# Designing a minibinder against a Lactiplantibacillus bacteriocin immunity protein

A phenylalanine on one of the target's helices offers an aromatic ring to an incoming binder, on a face that also carries leucines, arginines and lysines. The target is a bacteriocin immunity protein from Lactiplantibacillus, and the binder is a 73-residue helical miniprotein. All structures and outcomes here come from computation, not from an assay.

Target sequence: MLKDPKAETLLTQLSAVYGDSEVQQYPDLQAQILSYATQLQKDENYQLVATQVNRYLSRFTLAHKLAVPATVTKLFQATTNTAKAYEGVATATFLSQVWF

Starting binder: SSPREKAIRAARKAEELAKLILEKGPYMKPSELKETMEELADVVKDSEELADKLEGVLQLYYSIMDAAEKAAQ

Folding the sequences together gives this model.
Amino acid sequence: MLKDPKAETLLTQLSAVYGDSEVQQYPDLQAQILSYATQLQKDENYQLVATQVNRYLSRFTLAHKLAVPATVTKLFQATTNTAKAYEGVATATFLSQVWF
Amino acid sequence: SSPREKAIRAARKAEELAKLILEKGPYMKPSELKETMEELADVVKDSEELADKLEGVLQLYYSIMDAAEKAAQ
């Protein structure tokens, strides 16, 4: 049991994804989820791990054309507000980027 | 066409679709928004660099779709 309640909650969510039978057919995803859980247990850095999880699941979801297990989508949504500032500001910065 | 030209076309298309979702997404029919997001995912499926630029777009997409689902109850 972790000391930080937010870290304990994230660990529970990572464990739910790891144990999901639909996720077990994606060994690279399972390995990555386990790595995040291990990192979180080691140093309880909730903000860093949540940001990394959100970024990884974004890539995974896009690579699979949004056809991903529901637990993956739920974890992505759960880490969204932690990962970055309100989307309006981030969106403006995004639209100003050179894409190529 | 060359691999470089294909990559440039993919980036331009991804930017076009991303801007559409960011500017118009809340006003689109849910079915049209979903099709647009799926097309964007297909355009960037082979490029981690382009996918990395879309984190915010994907976050907005799920926020809009969740709100639409709740409104339909």
């Amino acid at each position: 049991m972790l000391k930080d309640p937010k870290a304990e909650t994230l660990l529970t969510q990572l464990s739910a994804v790891y144990g999901d039978s639909e996720v077990q057919q994606y060994p690279d995803l399972q390995a990555q989820i386990l790595s995040y859980a291990t990192q979180l247990q080691k140093d309880e850095n909730y903000q860093l791990v949540a940001t990394q999880v959100n970024r990884y699941l974004s890539r995974f979801t896009l690579a699979h054309k949004l056809a991903v297990p529901a637990t993956v989508t739920k974890l992505f949504q759960a880490t969204t507000n932690t990962a970055k500032a309100y989307e309006g500001v981030a969106t403006a910065t995004f639209l100003s980027q050179v894409w190529f | 066409s060359s691999p470089r030209e294909k990559a440039i076309r993919a980036a331009r298309k991804a930017e076009e679709l991303a801007k559409l979702i960011l500017e118009k997404g809340p006003y689109m029919k849910p079915s049209e928004l979903k099709e647009t997001m799926e097309e964007l995912a297909d355009v960037v499926k082979d490029s981690e660099e382009l996918a990395d630029k879309l984190e915010g777009v994907l976050q907005l997409y799920y926020s809009i779709m969740d709100a639409a689902e709740k409104a339909a109850q």

Binder helix 3 lies along the target from Asn54 to Leu62 and reaches that phenylalanine, Phe76. Helix 2 meets the target's Lys65–Leu66 loop, and helix 1 its C-terminal aromatic residues. Mutations are always in the binder, and each variant is compared with the parent sequence, the best design up to that point.

## 1. p.Tyr62Thr

Binder Tyr62, in helix 3, rests against target Thr61, Thr73, Phe76 and Gln77. With threonine, the predicted effect is negative. The smaller residue keeps Phe76 and Gln77, adding a backbone hydrogen bond to the latter, but loses both threonines as the binder shifts. The ring probably covers surface that a short side chain cannot.

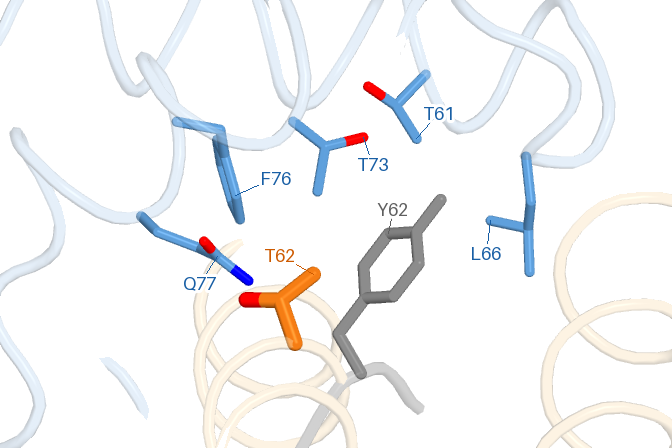
p.Tyr62Thr near target Thr61, Thr73, Phe76 and Gln77, with the old side chain gray, the new one orange and target residues blue. Each close-up shows one of several predicted models, with close polar atoms joined by dashes; the text goes by what most predictions agree on, which may be fewer bonds.

## 2. p.Glu48Met and p.Leu50Ala

In binder helix 3, Glu48 grazes target Arg59 and Leu50 lies against target Trp99. This variant is a much poorer predicted binder, with no reliable placement on the target. Losing either an acid near the arginine or leucine's hydrophobic bulk could be responsible.

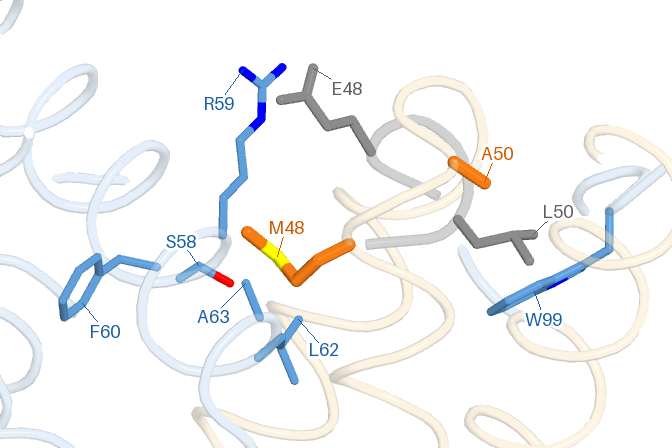
p.Glu48Met and p.Leu50Ala, overlaid on the parent's pose, near target Arg59 and Trp99.

## 3. p.Ala41Ile

Binder Ala41, in helix 2, sits against target Leu62 and Lys65. Predicted affinity decreases with isoleucine. It additionally reaches target Leu66, but the binder moves and its Asp42 stops packing on Lys65. A branched side chain may be too bulky this close to the loop.

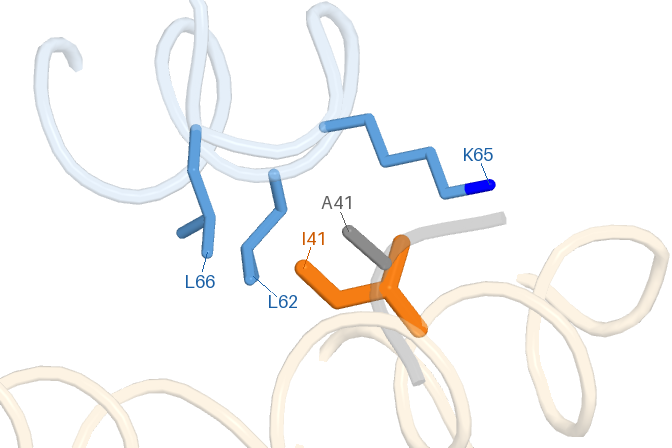
p.Ala41Ile beside target Leu62, Lys65 and Leu66.

## 4. p.Leu58Phe

Binder Leu58, in helix 3, nestles among target Ser58, Thr61, Leu62 and Phe76. Phenylalanine is predicted to be severely damaging, and the complex cannot be modelled with confidence. Both residues are hydrophobic, so the likely problem is fitting a larger, rigid ring into this space.

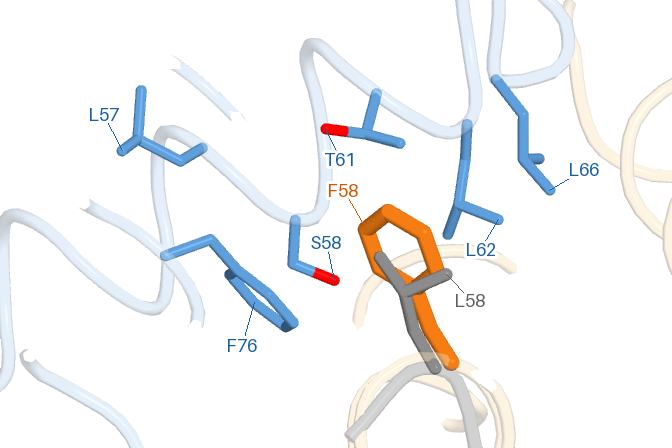
p.Leu58Phe, overlaid on the parent's pose, among target Ser58, Thr61, Leu62 and Phe76.

## 5. p.Leu22Phe and p.Leu58Lys

Binder Leu22, in helix 1, touches target Phe94, while Leu58 occupies the pocket just described. The pair is predicted to weaken binding greatly, leaving no trustworthy pose. Burying a charge beside target Leu62 and Phe76 is a plausible cause, though p.Leu22Phe may contribute.

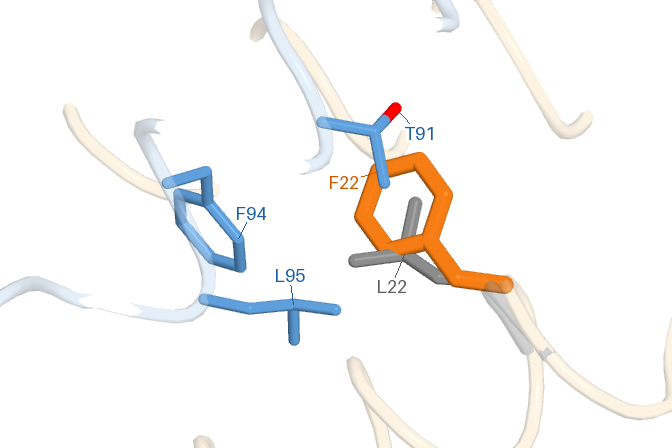
p.Leu22Phe, overlaid on the parent's pose, near target Thr91, Phe94 and Leu95.

## 6. p.Ala11Val and p.Val44Ala

Binder Ala11, in helix 1, brushes target Trp99 and Phe100, and Val44, in helix 2, has no consistent partner. The mutations are predicted to be tolerated, without gain. Val11 settles against Phe100 while other helix 1 contacts with Phe94 and Phe100 disappear, suggesting that this edge of the interface rearranges cheaply.

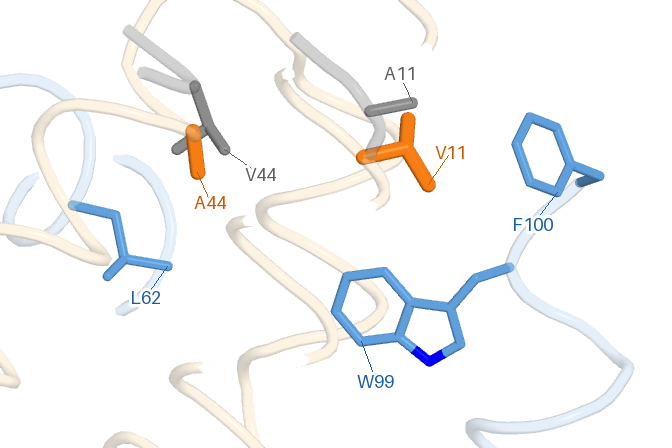
p.Ala11Val and p.Val44Ala with target Leu62, Trp99 and Phe100.

## 7. p.Ala51Met

Binder Ala51, in helix 3, only just reaches target Leu62. Methionine is predicted to strengthen binding. It lies across target Arg59, Leu62 and Ala63, where its flexible, nonpolar chain probably fills space that alanine leaves empty. Some helix 1 contacts are lost, and Met51 joins the parent sequence.

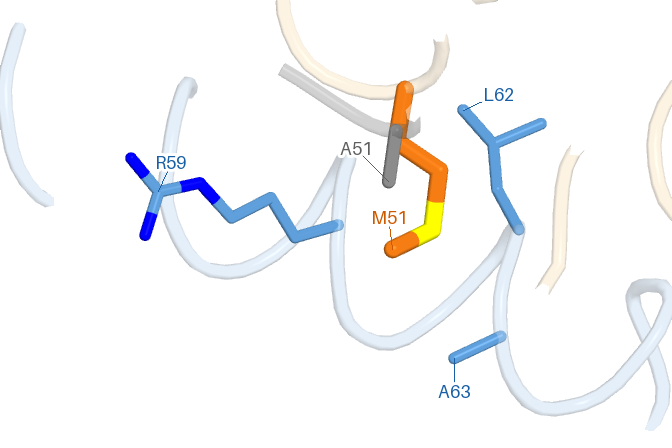
p.Ala51Met beside target Arg59, Leu62 and Ala63.

## 8. p.Glu55Ile

Binder Glu55, in helix 3, contacts target Arg55 and Ser58, forming a salt bridge with the arginine. The predicted effect of isoleucine is neutral. It keeps both neighbours without the charge pair, so nonpolar packing seems an adequate substitute. The parent retains Glu55.

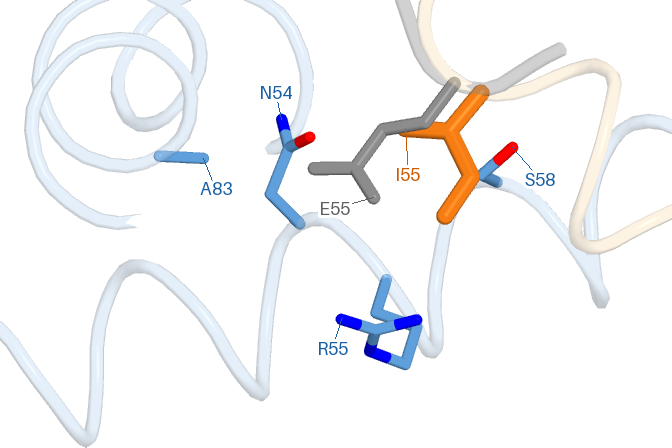
p.Glu55Ile near target Arg55 and Ser58.

## 9. p.Ser63Glu

Binder Ser63, in helix 3, makes no lasting contact with the target. With glutamate, predicted affinity is essentially unchanged. The new side chain touches and hydrogen-bonds to target Thr82, but such a bond may do little more than replace one with water.

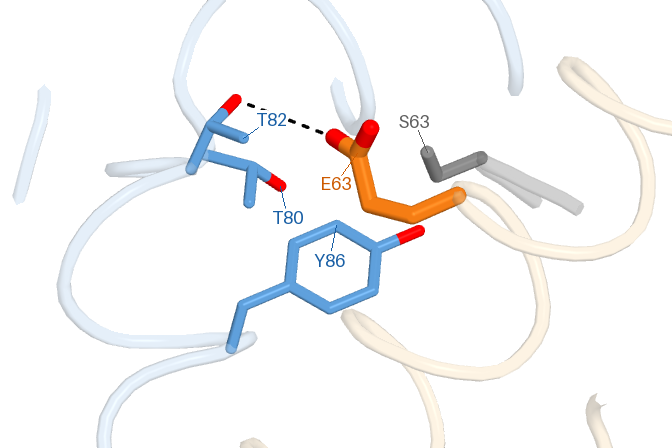
p.Ser63Glu near target Thr80, Thr82 and Tyr86.

## 10. p.Met51Phe and p.Gly56Glu

Binder Met51 covers target Arg59, Leu62 and Ala63, whereas Gly56, also in helix 3, has no regular partner. The variant is neither a better nor a poorer predicted binder. Phe51 covers the same patch, and Glu56 skims target Ala90, Thr91 and Phe94. Position 51 appears to accept different large hydrophobic residues, although Met51 stays in the parent.

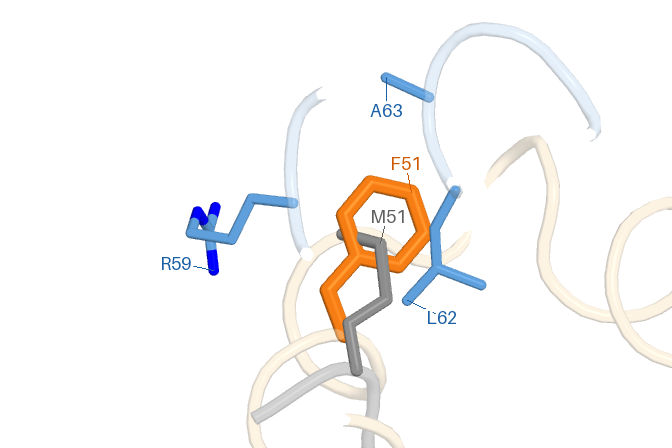
p.Met51Phe beside target Arg59, Leu62 and Ala63.

## 11. p.Ala11Lys

Binder Ala11 makes only glancing contact with target Trp99. Lysine is predicted to leave binding about the same. It is just as loosely engaged, consistent with a peripheral position where a charge can remain in water.

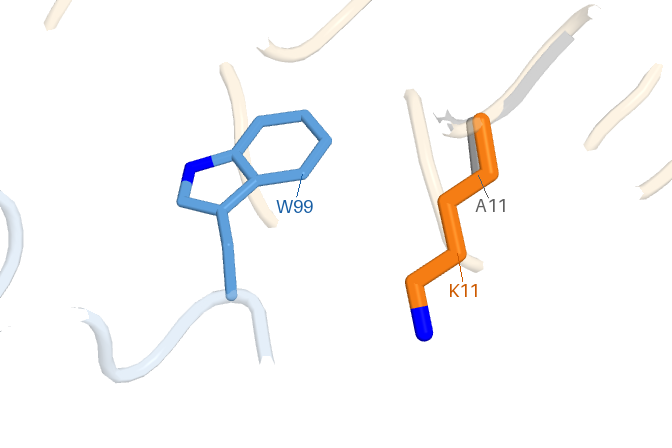
p.Ala11Lys near target Trp99, with the old binder overlaid on the new pose.

## 12. p.Glu55Ile and p.Gln59Arg

Binder Glu55 pairs with target Arg55. Gln59, a turn along helix 3, hydrogen-bonds to target Asn54 and lies against Phe76 and Thr80. Together the mutations are predicted to be advantageous, and both enter the parent sequence.

The binder shifts, with Ile55 packed against target Arg55 and Ser58. Binder Arg59 preserves glutamine's contacts, extends to target Lys84 and forms a salt bridge with Glu87, despite the nearby positive charge of target Arg55. Since p.Glu55Ile alone is neutral, arginine's reach and charge probably supply the gain, though it is not tested without Ile55.

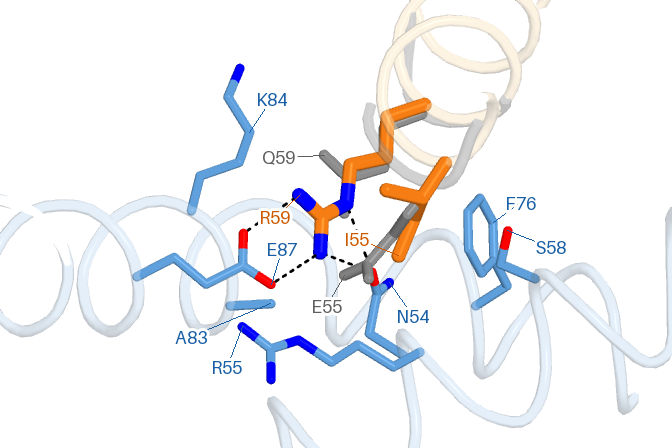
p.Glu55Ile and p.Gln59Arg near target Asn54, Arg55, Phe76, Lys84 and Glu87.

## 13. p.Ala41Met and p.Tyr61Met

Binder Ala41 abuts target Leu62 and Lys65, and Tyr61, in helix 3, leans on target Leu66. Predicted affinity decreases sharply. Both methionines touch Leu66, but binder Asp42, Lys45 and Glu48 lose their packing on target Lys65, Ala63 and Arg59, respectively. Crowding at position 41 would fit the isoleucine result, but removal of the tyrosine ring may also matter.

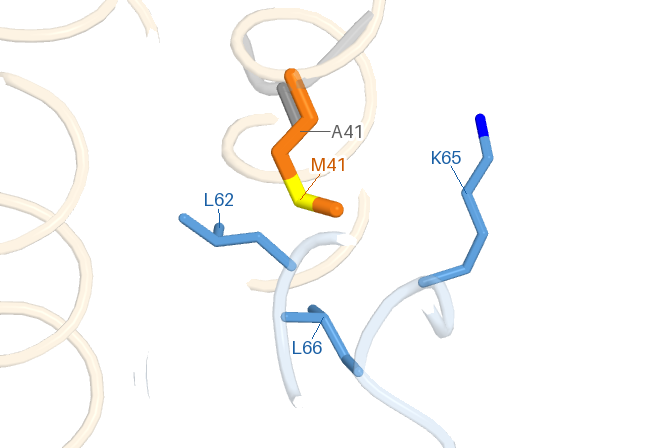
p.Ala41Met beside target Leu62, Lys65 and Leu66, with the old binder overlaid on the new pose.

## 14. p.Arg59Tyr

Binder Arg59 spans target Asn54, Phe76, Thr80 and Lys84 and pairs with Glu87. Tyrosine gives a poorer predicted binder. It retains the Asn54 hydrogen bond and the packing but cannot form the salt bridge, which suggests that charge matters here beyond size.

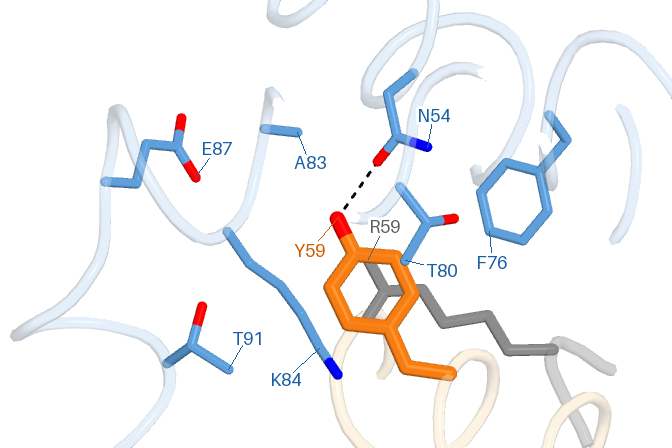
p.Arg59Tyr near target Asn54, Phe76, Thr80, Lys84 and Glu87.

## 15. p.Glu38Asp and p.Arg59Ala

Binder Glu38, in helix 2, rests on target Leu66, while binder Arg59 links target Asn54 and Glu87. The predicted effect is negative. Asp38 scarcely reaches the loop, and Ala59 keeps only target Phe76. Losing arginine's polar contacts fits the tyrosine result, but either shortened side chain could carry part of the cost.

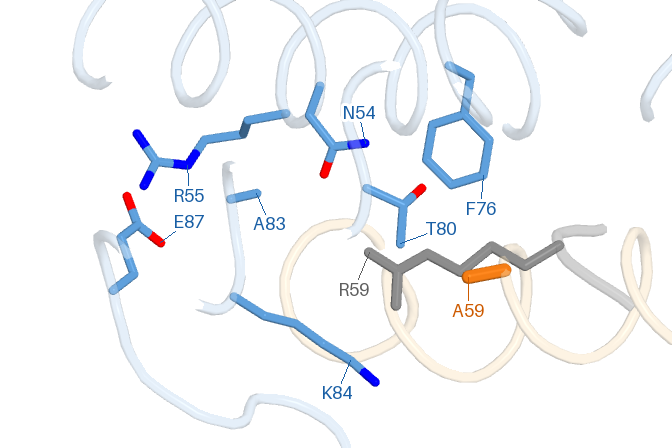
p.Arg59Ala near target Asn54, Phe76, Thr80, Lys84 and Glu87.

## 16. p.Asp42Glu and p.Tyr61Leu

At the target's loop, binder Asp42 lies against Lys65 and Tyr61 against Leu66. These mutations are predicted to weaken binding substantially. Glu42 forms a salt bridge with Lys65, but Leu61 hardly meets Leu66, and binder Lys45 loses target Ala63 and sits near the like-charged Lys65. The missing aromatic ring is a suspect, though neither mutation is tested alone.

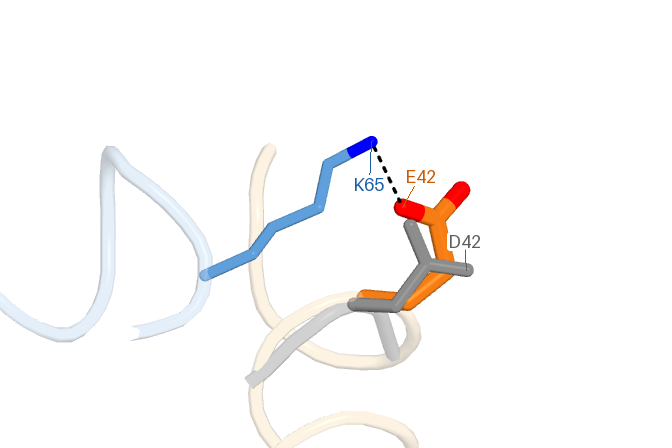
p.Asp42Glu beside target Lys65, with the old binder overlaid on the new pose.

## 17. p.Ala41Asn and p.Leu58Ala

Binder Ala41 and Leu58 both touch target Leu62, with Ala41 also meeting Lys65 and Leu58 meeting Ser58, Thr61 and Phe76. The combination is predicted to be strongly damaging. Asn41 hydrogen-bonds to the Leu62 backbone and reaches Leu66, while Ala58 retains only Phe76. An underfilled pocket and a crowded loop probably both contribute.

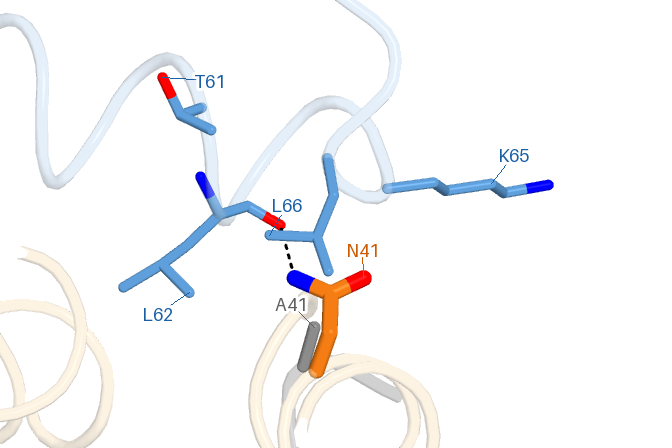
p.Ala41Asn beside target Thr61, Leu62, Lys65 and Leu66.

## The resulting design

The best design is variant 12, carrying p.Ala51Met, p.Glu55Ile and p.Gln59Arg. It is a far better predicted binder than the start, and its interface is modelled with confidence.

Final binder: SSPREKAIRAARKAEELAKLILEKGPYMKPSELKETMEELADVVKDSEELMDKLIGVLRLYYSIMDAAEKAAQ

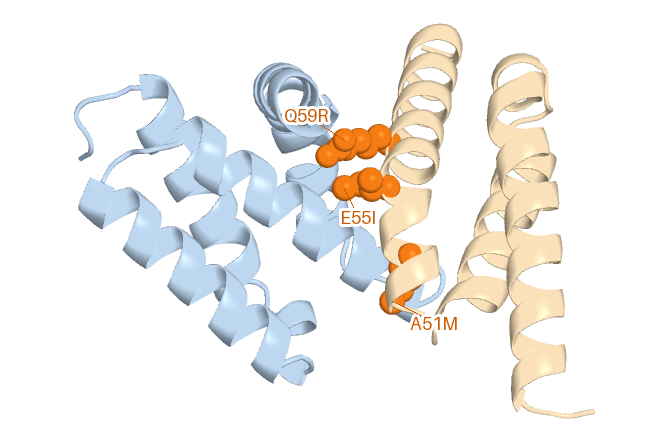
The final complex, with the target pale blue, the binder pale orange and side chains that differ from the start as orange spheres.

## What the target asks of a binder

The predictions favor an interface carried by binder helix 3. They favor leucine at 58, between target Leu62 and Phe76, and a large hydrophobic residue such as methionine at 51, over target Arg59, Leu62 and Ala63. Arginine is preferred at 59, where it reaches target Asn54 and Glu87, accompanied here by isoleucine at 55. Tyrosine suits 62, against target Phe76 and Gln77.

Less direct evidence supports keeping binder Tyr61 on target Leu66 and Glu48 near target Arg59. Binder positions 11 and 63 appear permissive.

The predictions argue against enlarging binder Ala41 beside the target's loop, changing the size or polarity of Leu58, shrinking Tyr62 or removing the charge of binder Arg59. An added hydrogen bond or salt bridge is not expected to compensate for disturbed packing.